The target is a phosphoesterase from Clostridium.

Target sequence: MKIAIVSDSHGDLYNLDRAIESLDNIDKIIHLGDHYEDIISLNKKYNRDIIYVAGNNDWDRGDSSLKERLIDIEGLKIFLSHGHRYGIHYGIDKLYYRAKELNADVVLFGHTHRQFYELYDGITFFNPGSIAYPRDIGPGFGLIDINQGEFTIFPMRMQSV

Starting binder sequence: SSLREYFELFEQSIDSFPNPKLKKLKKQLQGLVAKLKTKVSAGKGSSPRQLRRAMREAVATMFAIYQEELEKLEEAEQ

In silico complex, binder last:
């Protein structure tokens, strides 16, 4: 199963579309917040299964399930959080404690607009960065490949035009 | 994904990173992957599952080296 991972699109449908279209045969799309409605809008043409959480700049529509999610895909437990509630600018410690409580294998987060990838204490942490307004060297996104509980996260960059 | 598609994803990931210093790392990682693929085909102690785990570690290593180079560039701009 191939799942696209995007975050912090902030209304940039052009870059978001380019990122998704660069990936062949994806099954699902995860948007980690700050304008999750961007993927809802584009998905009218993709017609994929989409999963999203609300960021600090999103309205959660009174749906507390958009604050964070734990999903199970092929036995892999994936914790989704935008990260703004966990002080993520100061490190992953609070996010790590929550992941341990949930027995998560993978943590996907956003908010910082900087790509992040670390294996820590048996848990994999990934932030795709921002597709629109990177605070590192350029627009970022990612993909997770899952096969019978084994997974690999592939960080991706989009070249500036 | 099939093992073929899996290797294509690895190539796409490393090719997306713009830093010329990663070009040499890319060749080293591609060489490692080719060795692992040969061991899996020969049936000697490496399974497709073991290969996927090794690839996960290779991608993490690639990102760590890339991040280190990025930090050096940011530091030099002061």
């Amino acid at each position: 199963m191939k799942i696209a991972i995007v975050s912090d699109s902030h209304g940039d449908l052009y870059n978001l579309d380019r990122a998704i279209e660069s990936l062949d045969n994806i099954d699902k799309i995860i948007h980690l917040g700050d304008h999750y409605e961007d993927i809802i809008s584009l998905n009218k043409k993709y017609n994929r299964d989409i999963i999203y959480v609300a960021g600090n700049n999103d309205w959660d529509r009174g749906d507390s399930s958009l604050k964070e999610r734990l999903i199970d895909i092929e036995g892999l437990k994936i914790f989704l959080s935008h990260g703004h509630r966990y002080g993520i600018h100061y490190g992953i410690d609070k996010l790590y404690y929550r992941a341990k409580e949930l027995n998560a294998d993978v943590v996907l987060f956003g908010h910082t607009h900087r790509q992040f990838y670390e294996l820590y204490d048996g848990i994999t942490f990934f932030n795709p960065g921002s597709i629109a307004y990177p605070r590192d060297i350029g627009p970022g996104f990612g993909l997770i490949d899952i096969n019978q509980g084994e997974f690999t996260i592939f960080p991706m960059r989009m070249q500036s035009v | 994904s099939s093992l073929r598609e899996y290797f294509e994803l690895f190539e796409q990931s490393i090719d997306s990173f713009p830093n010329p210093k990663l070009k040499k790392l890319k060749k080293q990682l591609q060489g490692l992957v080719a060795k692992l693929k040969t061991k899996v085909s020969a049936g000697k102690g490496s399974s497709p599952r073991q290969l996927r785990r090794a690839m996960r570690e290779a991608v993490a290593t690639m990102f760590a080296i890339y991040q280190e180079e990025l930090e050096k560039l940011e530091e030099a701009e002061q």

Every complex described here is a computer model, so each binding outcome is a prediction rather than a measurement.

What happens when the starting binder takes L9Q, Q12S, F17Y and R56A? In the first helix, Leu9 lies against target Lys2, Leu143 and Phe154, and Gln12 meets target Ser22 and Met156. The loop residue Phe17 covers target Pro155 and Arg157, while third-helix Arg56 forms a salt bridge with target Glu150 and touches Phe151 and Thr152.

Computed binding goes down sharply, and the candidate is dropped. No reliable pose emerges. Losing both a nonpolar contact and a salt bridge may be responsible.

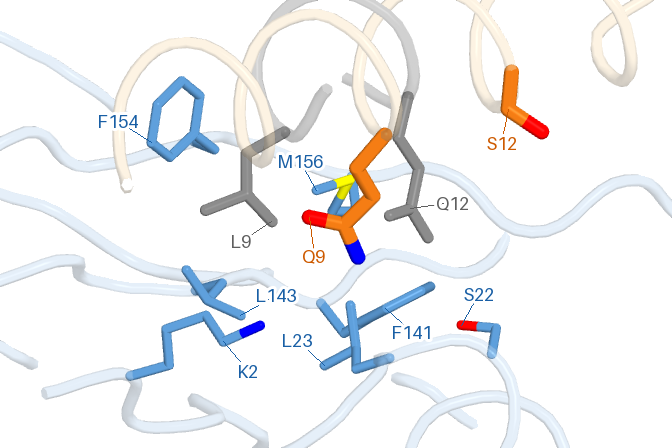
L9Q and Q12S are overlaid on the earlier pose near target Ser22, Leu143 and Phe154, with old side chains gray, new ones orange and target residues blue. Only one of the repeated predictions is pictured each time, with dashes for its possible hydrogen bonds; the description keeps to bonds found in a majority of the models.

How do Q12V and F63M fare? Binder Gln12 hydrogen-bonds to the backbone of target Ser22, and third-helix Phe63 spans target Gln115, Phe116, Tyr117 and Pro155.

Predicted affinity holds steady, so the starting binder stays. Val12 keeps only target Met156, and Met63 keeps Tyr117 and Pro155. Flexible, nonpolar methionine probably covers enough of the ring's patch.

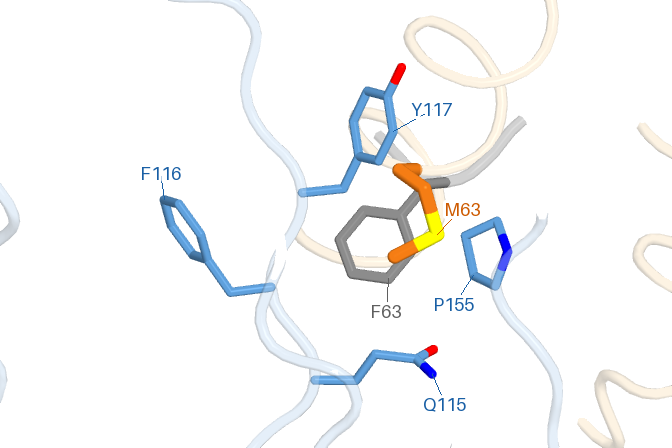
F63M is shown with target Gln115, Phe116, Tyr117 and Pro155.

What about L9G, S16A, F63Q and E74D? Binder Leu9 and Phe63 supply the nonpolar contacts already described, Ser16 hydrogen-bonds to target Arg157 and Gln159, and Glu74 pairs with target Arg114.

The set is predicted to be severely damaging and is discarded. Without a dependable pose, the cause is uncertain, though glycine can destabilize a helix and glutamine replaces a hydrophobic ring with a polar group.

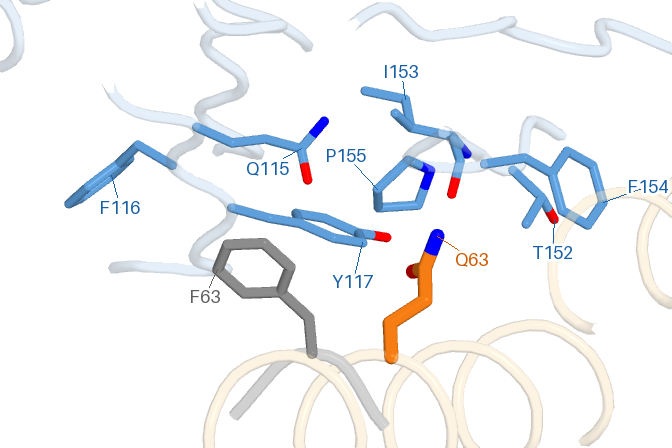
F63Q is overlaid on the earlier pose beside target Phe116, Tyr117 and Pro155.

Where do S13Q, R56K and F63M lead? Binder Ser13 nestles against target Phe154 and Met156 and bonds to the Pro155 backbone. Binder Arg56 pairs with target Glu150, and Phe63 rests on target Tyr117 and its neighbors.

Predicted affinity falls steeply, and none is kept. The model finds no convincing placement. Glutamine might crowd serine's snug site in this pose, but the mutations cannot be separated.

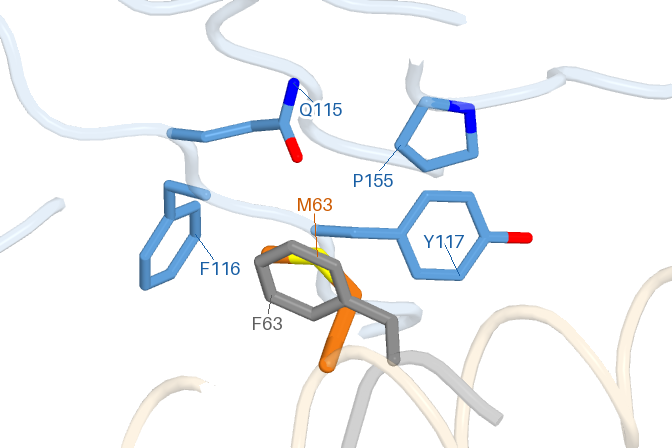
F63M appears beside target Gln115, Phe116, Tyr117 and Pro155.

What if R52N accompanies R56K? These third-helix arginines form salt bridges with target Asp145 and Glu150, respectively.

The pair is predicted to be tolerated, with no gain to carry forward. Both bridges disappear, but Asn52 hydrogen-bonds to target Thr152, and both new residues bond to the backbone of target Phe151. Satisfying this strand's polar groups may compensate for the lost charge pairs.

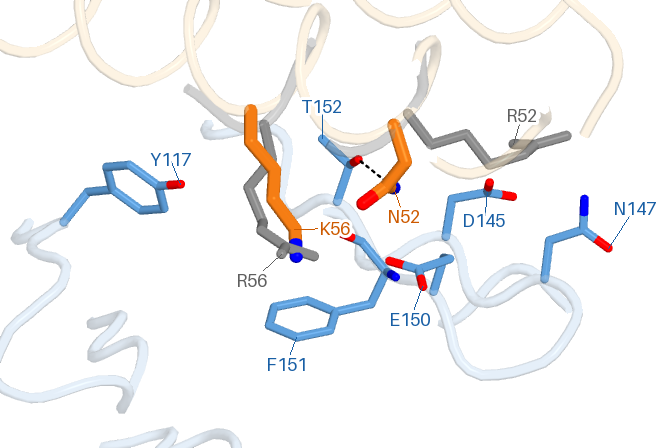
R52N and R56K are shown with target Asp145, Glu150, Phe151 and Thr152.

How does the binder respond to L9G, F17P and R56T? Its Leu9 touches target Leu143 and Phe154, its Phe17 covers target Pro155 and Arg157, and its Arg56 reaches target Glu150 and Phe151.

Computed binding drops a long way, leaving the starting binder in place. No trustworthy complex forms. All three side chains shrink, which plausibly strips away too much contact surface.

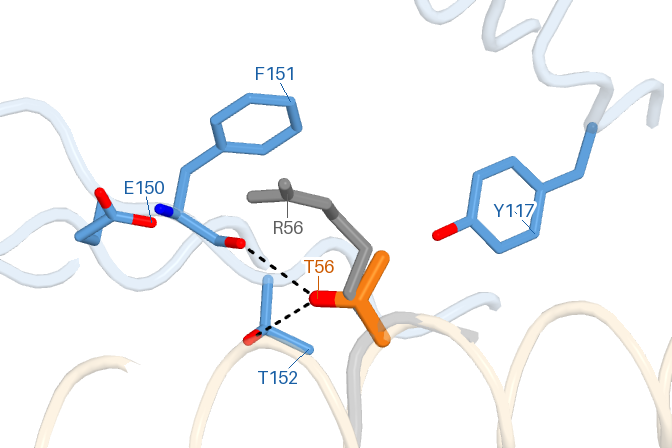
R56T is shown near target Tyr117, Glu150, Phe151 and Thr152.

What do Y66H and E74K do? Late in the binder's third helix, Tyr66 leans on target Ile137 and Glu74 forms a salt bridge with target Arg114.

Predicted affinity is about unchanged, and neither is adopted. His66 still touches Ile137, while Lys74 puts a positive charge near Arg114. Tolerance of this reversal suggests that the salt bridge contributes little.

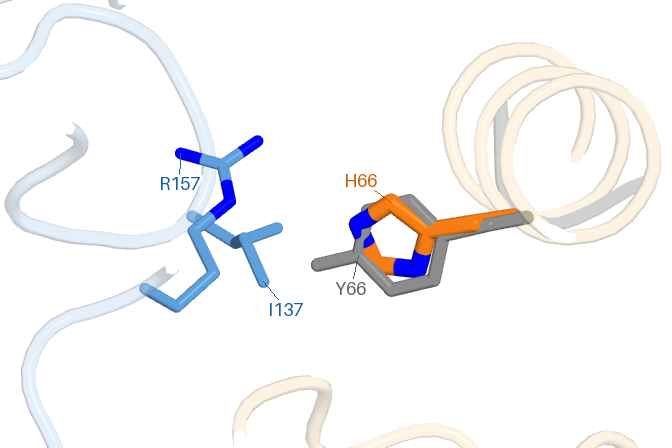
Y66H is shown with target Ile137 and Arg157.

What follows from Q12V, P48T, R52H and V59I? Binder Gln12 bonds to target Ser22, Pro48 has no lasting target contact, Arg52 pairs with target Asp145, and Val59 sits against target Tyr117, Phe154 and Pro155.

Computed binding goes up, making this candidate the best design so far. The pose shifts. His52 hydrogen-bonds to target Thr152 and the Phe151 backbone, Ile59 keeps valine's partners, and Val12 and Thr48 only graze the target. Binder Tyr6 gains target Lys2 and Leu143, while binder Glu5 leaves Lys2 for the vicinity of Asp24. Isoleucine may fill its nonpolar site better, though no single mutation can be credited.

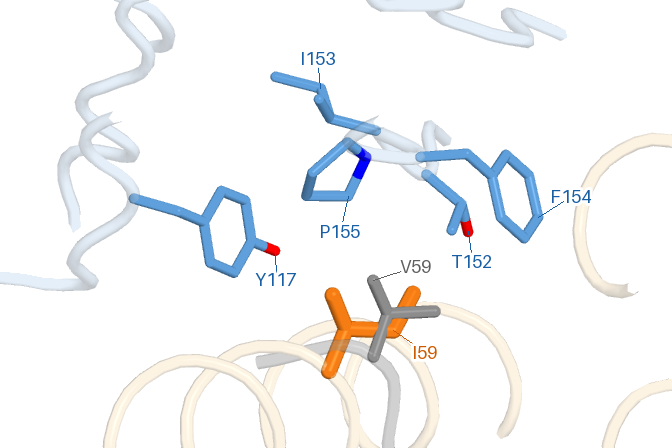
V59I is shown with target Tyr117, Phe154 and Pro155.

How do F7L, F10V and R56H affect the best design so far? In this pose, first-helix Phe7 and Phe10 touch target Phe154 and Pro155, respectively. Binder Arg56 lies along target Leu119 and Phe151 and bonds to the Phe151 backbone.

Together they are predicted to be highly damaging and are set aside. There is no credible pose to inspect. Histidine may lack the reach of arginine or lysine, and valine may leave a gap.

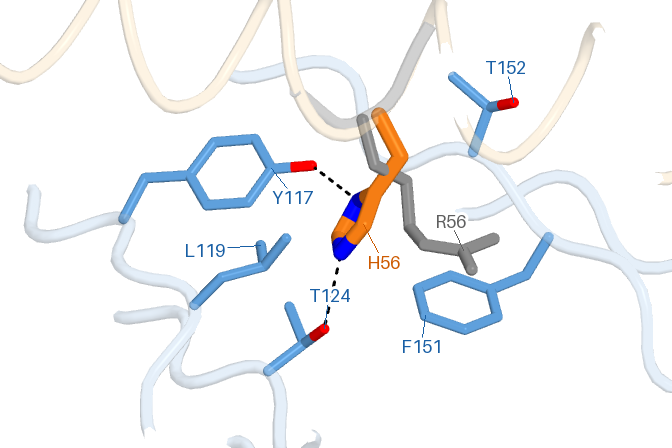
R56H is shown among target Tyr117, Leu119 and Phe151.

What is the effect of M55S alone? Met55, in the binder's third helix, rests on target Thr152 and Phe154.

Predicted affinity plunges, so methionine stays. The model cannot settle on a pose. Small, polar serine probably leaves this strand surface uncovered, and it may also weaken the binder's helix.

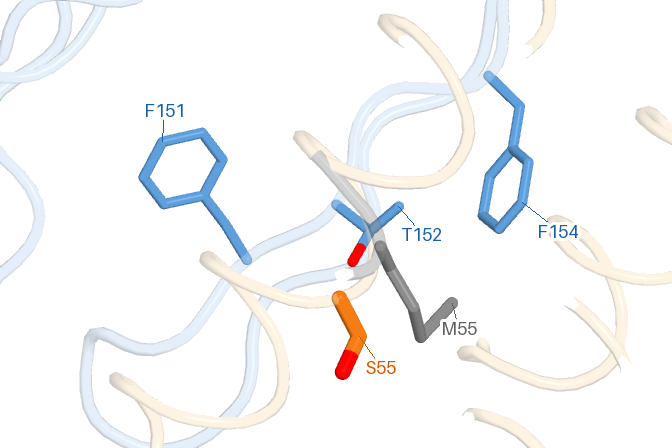
M55S is overlaid on the earlier pose by target Phe151, Thr152 and Phe154.

What comes of R49H, H52Y and A60E? Binder Arg49 touches target Glu150, His52 bonds to target Phe151 and Thr152, and Ala60 fits against target Tyr117 and Leu119.

Computed binding goes down, and the candidate is passed over. His49 keeps Glu150, and Tyr52 gains a hydrogen bond to target Asp145 but loses the one to Phe151. Glu60 no longer touches Leu119. A charge on that largely nonpolar patch could outweigh the added contacts.

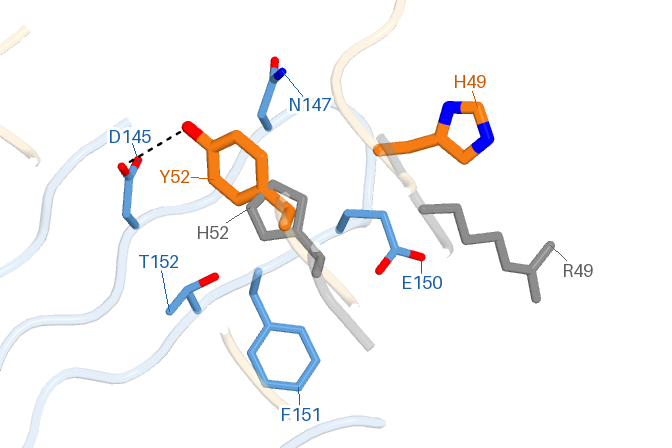
H52Y and R49H are shown with target Asp145, Asn147, Glu150 and Phe151.

How do E5K and L9N perform? First-helix Glu5 sits near the like-charged target Asp24, and binder Leu9 now touches target Met156 and Gln159.

The pair is predicted to be advantageous, giving a new best design so far. Lys5 forms a salt bridge with Asp24 and bonds to the backbone of target Ser22. Asn9 keeps leucine's partners and adds a hydrogen bond to the backbone of target Arg157. Relieving repulsion likely helps, and the shifted pose seems to give position 9 surroundings that accept a polar group.

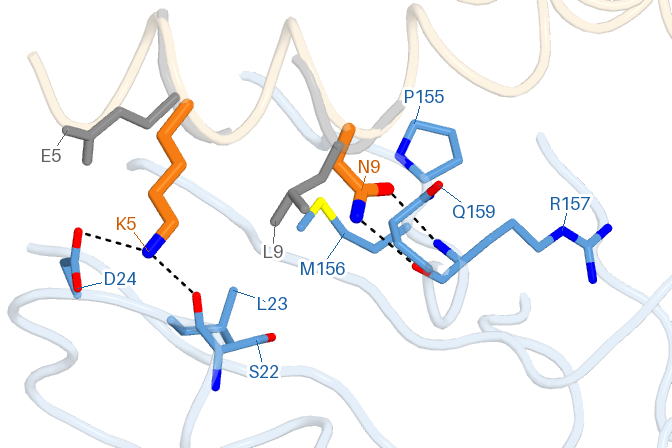
E5K and L9N are shown with target Ser22, Asp24, Met156 and Arg157.

What does F7L do by itself? Binder Phe7 at this point only brushes target Phe154.

Predicted affinity rises, and the mutation joins the best design so far. Leu7 is just as marginal at the interface, so the contacts do not explain the gain. The result does suggest that F7L was not the main problem when combined with F10V and R56H.

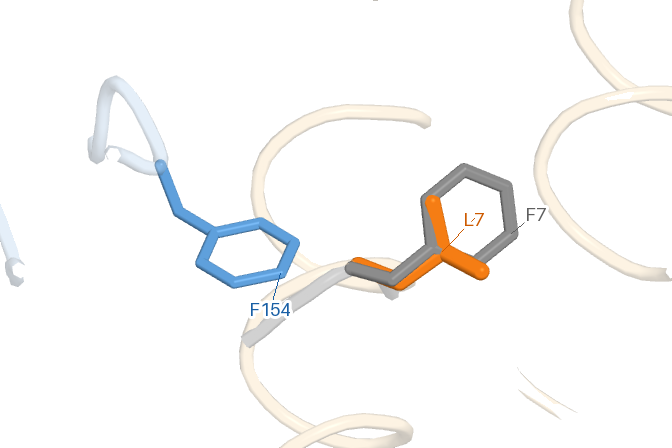
F7L is shown beside target Phe154.

What about F10L with E57R? Binder Phe10 rests on target Pro155, and third-helix Glu57 makes faint contact with target Leu119.

Computed binding stays roughly level, so neither is retained. Leu10 only skims Pro155, and Arg57 remains at the fringe of Leu119. Position 10 apparently does not require a ring, and the charge at 57 seems to matter little.

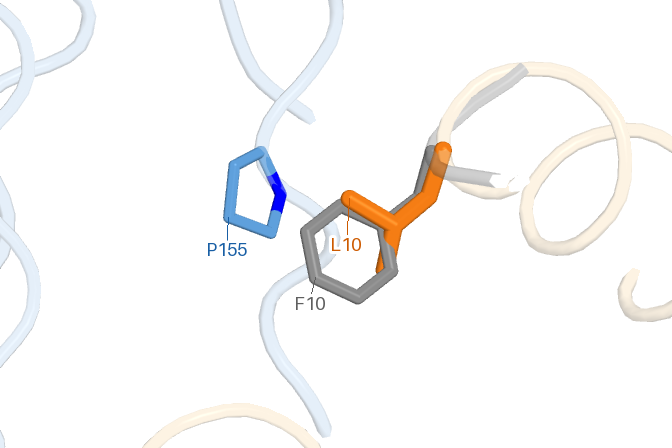
F10L is shown beside target Pro155.

How do S13Q, F63M and Y66Q turn out? Binder Ser13 now scarcely reaches target Arg157, Phe63 spans target Gln115 through Tyr117 and Pro155, and Tyr66 grazes target Ile137.

Computed binding goes up, and all three enter the best design so far. Gln13 hydrogen-bonds to target Gln115 and Arg157, Met63 keeps all of the ring's partners except Phe116, and Gln66 lightly touches Arg157. S13Q and F63M were both in an unfavorable earlier candidate, but the shifted pose may give glutamine room to reach polar partners.

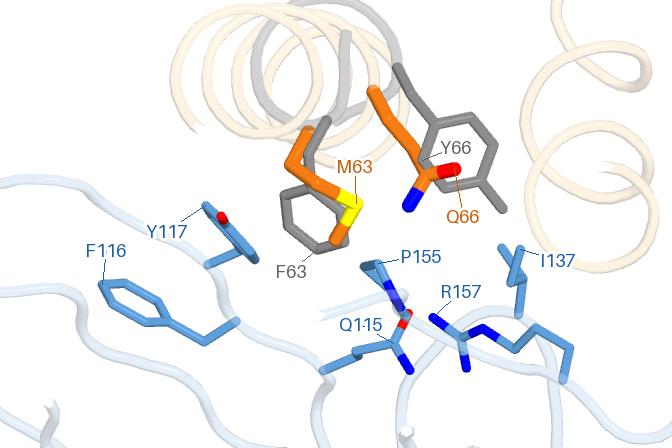
F63M and Y66Q are shown with target Gln115, Tyr117, Ile137, Pro155 and Arg157.

What happens with M63L? Binder Met63 stretches across target Gln115, Tyr117 and Pro155.

The mutation is predicted to be very damaging and is left out. Leu63 touches only Tyr117, and binder Gln13 loses its bond to Gln115. Shorter, branched leucine probably cannot span the patch as methionine or phenylalanine can, so hydrophobicity alone seems insufficient.

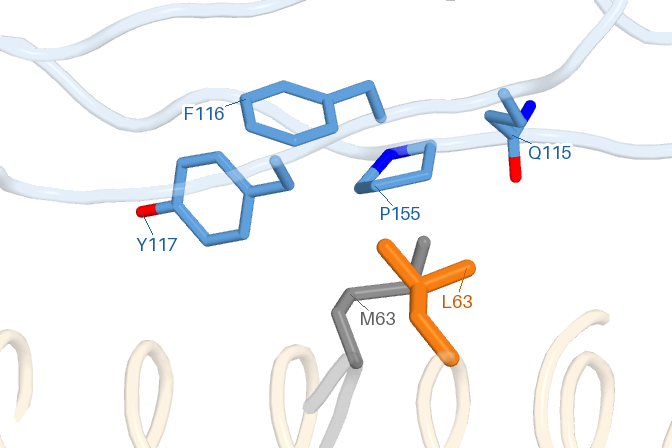
M63L is shown with target Gln115, Phe116, Tyr117 and Pro155.

The best design overall carries E5K, F7L, L9N, Q12V, S13Q, P48T, R52H, V59I, F63M and Y66Q. Its modeled interface is confident, and its predicted binding is far better than that of the starting binder.

Final binder sequence: SSLRKYLENFEVQIDSFPNPKLKKLKKQLQGLVAKLKTKVSAGKGSSTRQLHRAMREAIATMMAIQQEELEKLEEAEQ

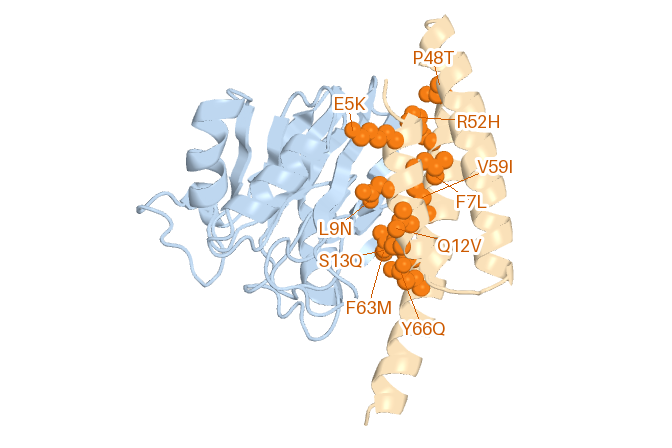
The final complex shows the target in pale blue and the binder in pale orange, with side chains that differ from the start as orange spheres.

The predictions favor a binder that covers the target's strand surface around Tyr117, Leu119, Phe154 and Pro155 with well-fitted, largely nonpolar side chains. In the binder, that means Tyr6, Met55, Ile59, a small Ala60 and methionine or phenylalanine at 63. The clearest single-mutation evidence is at 55 and 63, and it also supports leucine at 7, for reasons the contacts leave open.

Around this center, the models favor polar partners: lysine at binder position 5 for target Asp24, Asn9 and Gln13 for target Arg157, a hydrogen-bonding residue at 52 for target Phe151 and Thr152, and a long, basic side chain at 56. These preferences come from combined mutations, and those at 5, 9 and 13 may depend on the shifted pose.

The predictions argue most directly against serine at binder position 55 and leucine at 63. More tentatively, they discourage glycine at 9, shorter residues at 56, a negative charge at 60 and an acidic side chain facing target Asp24.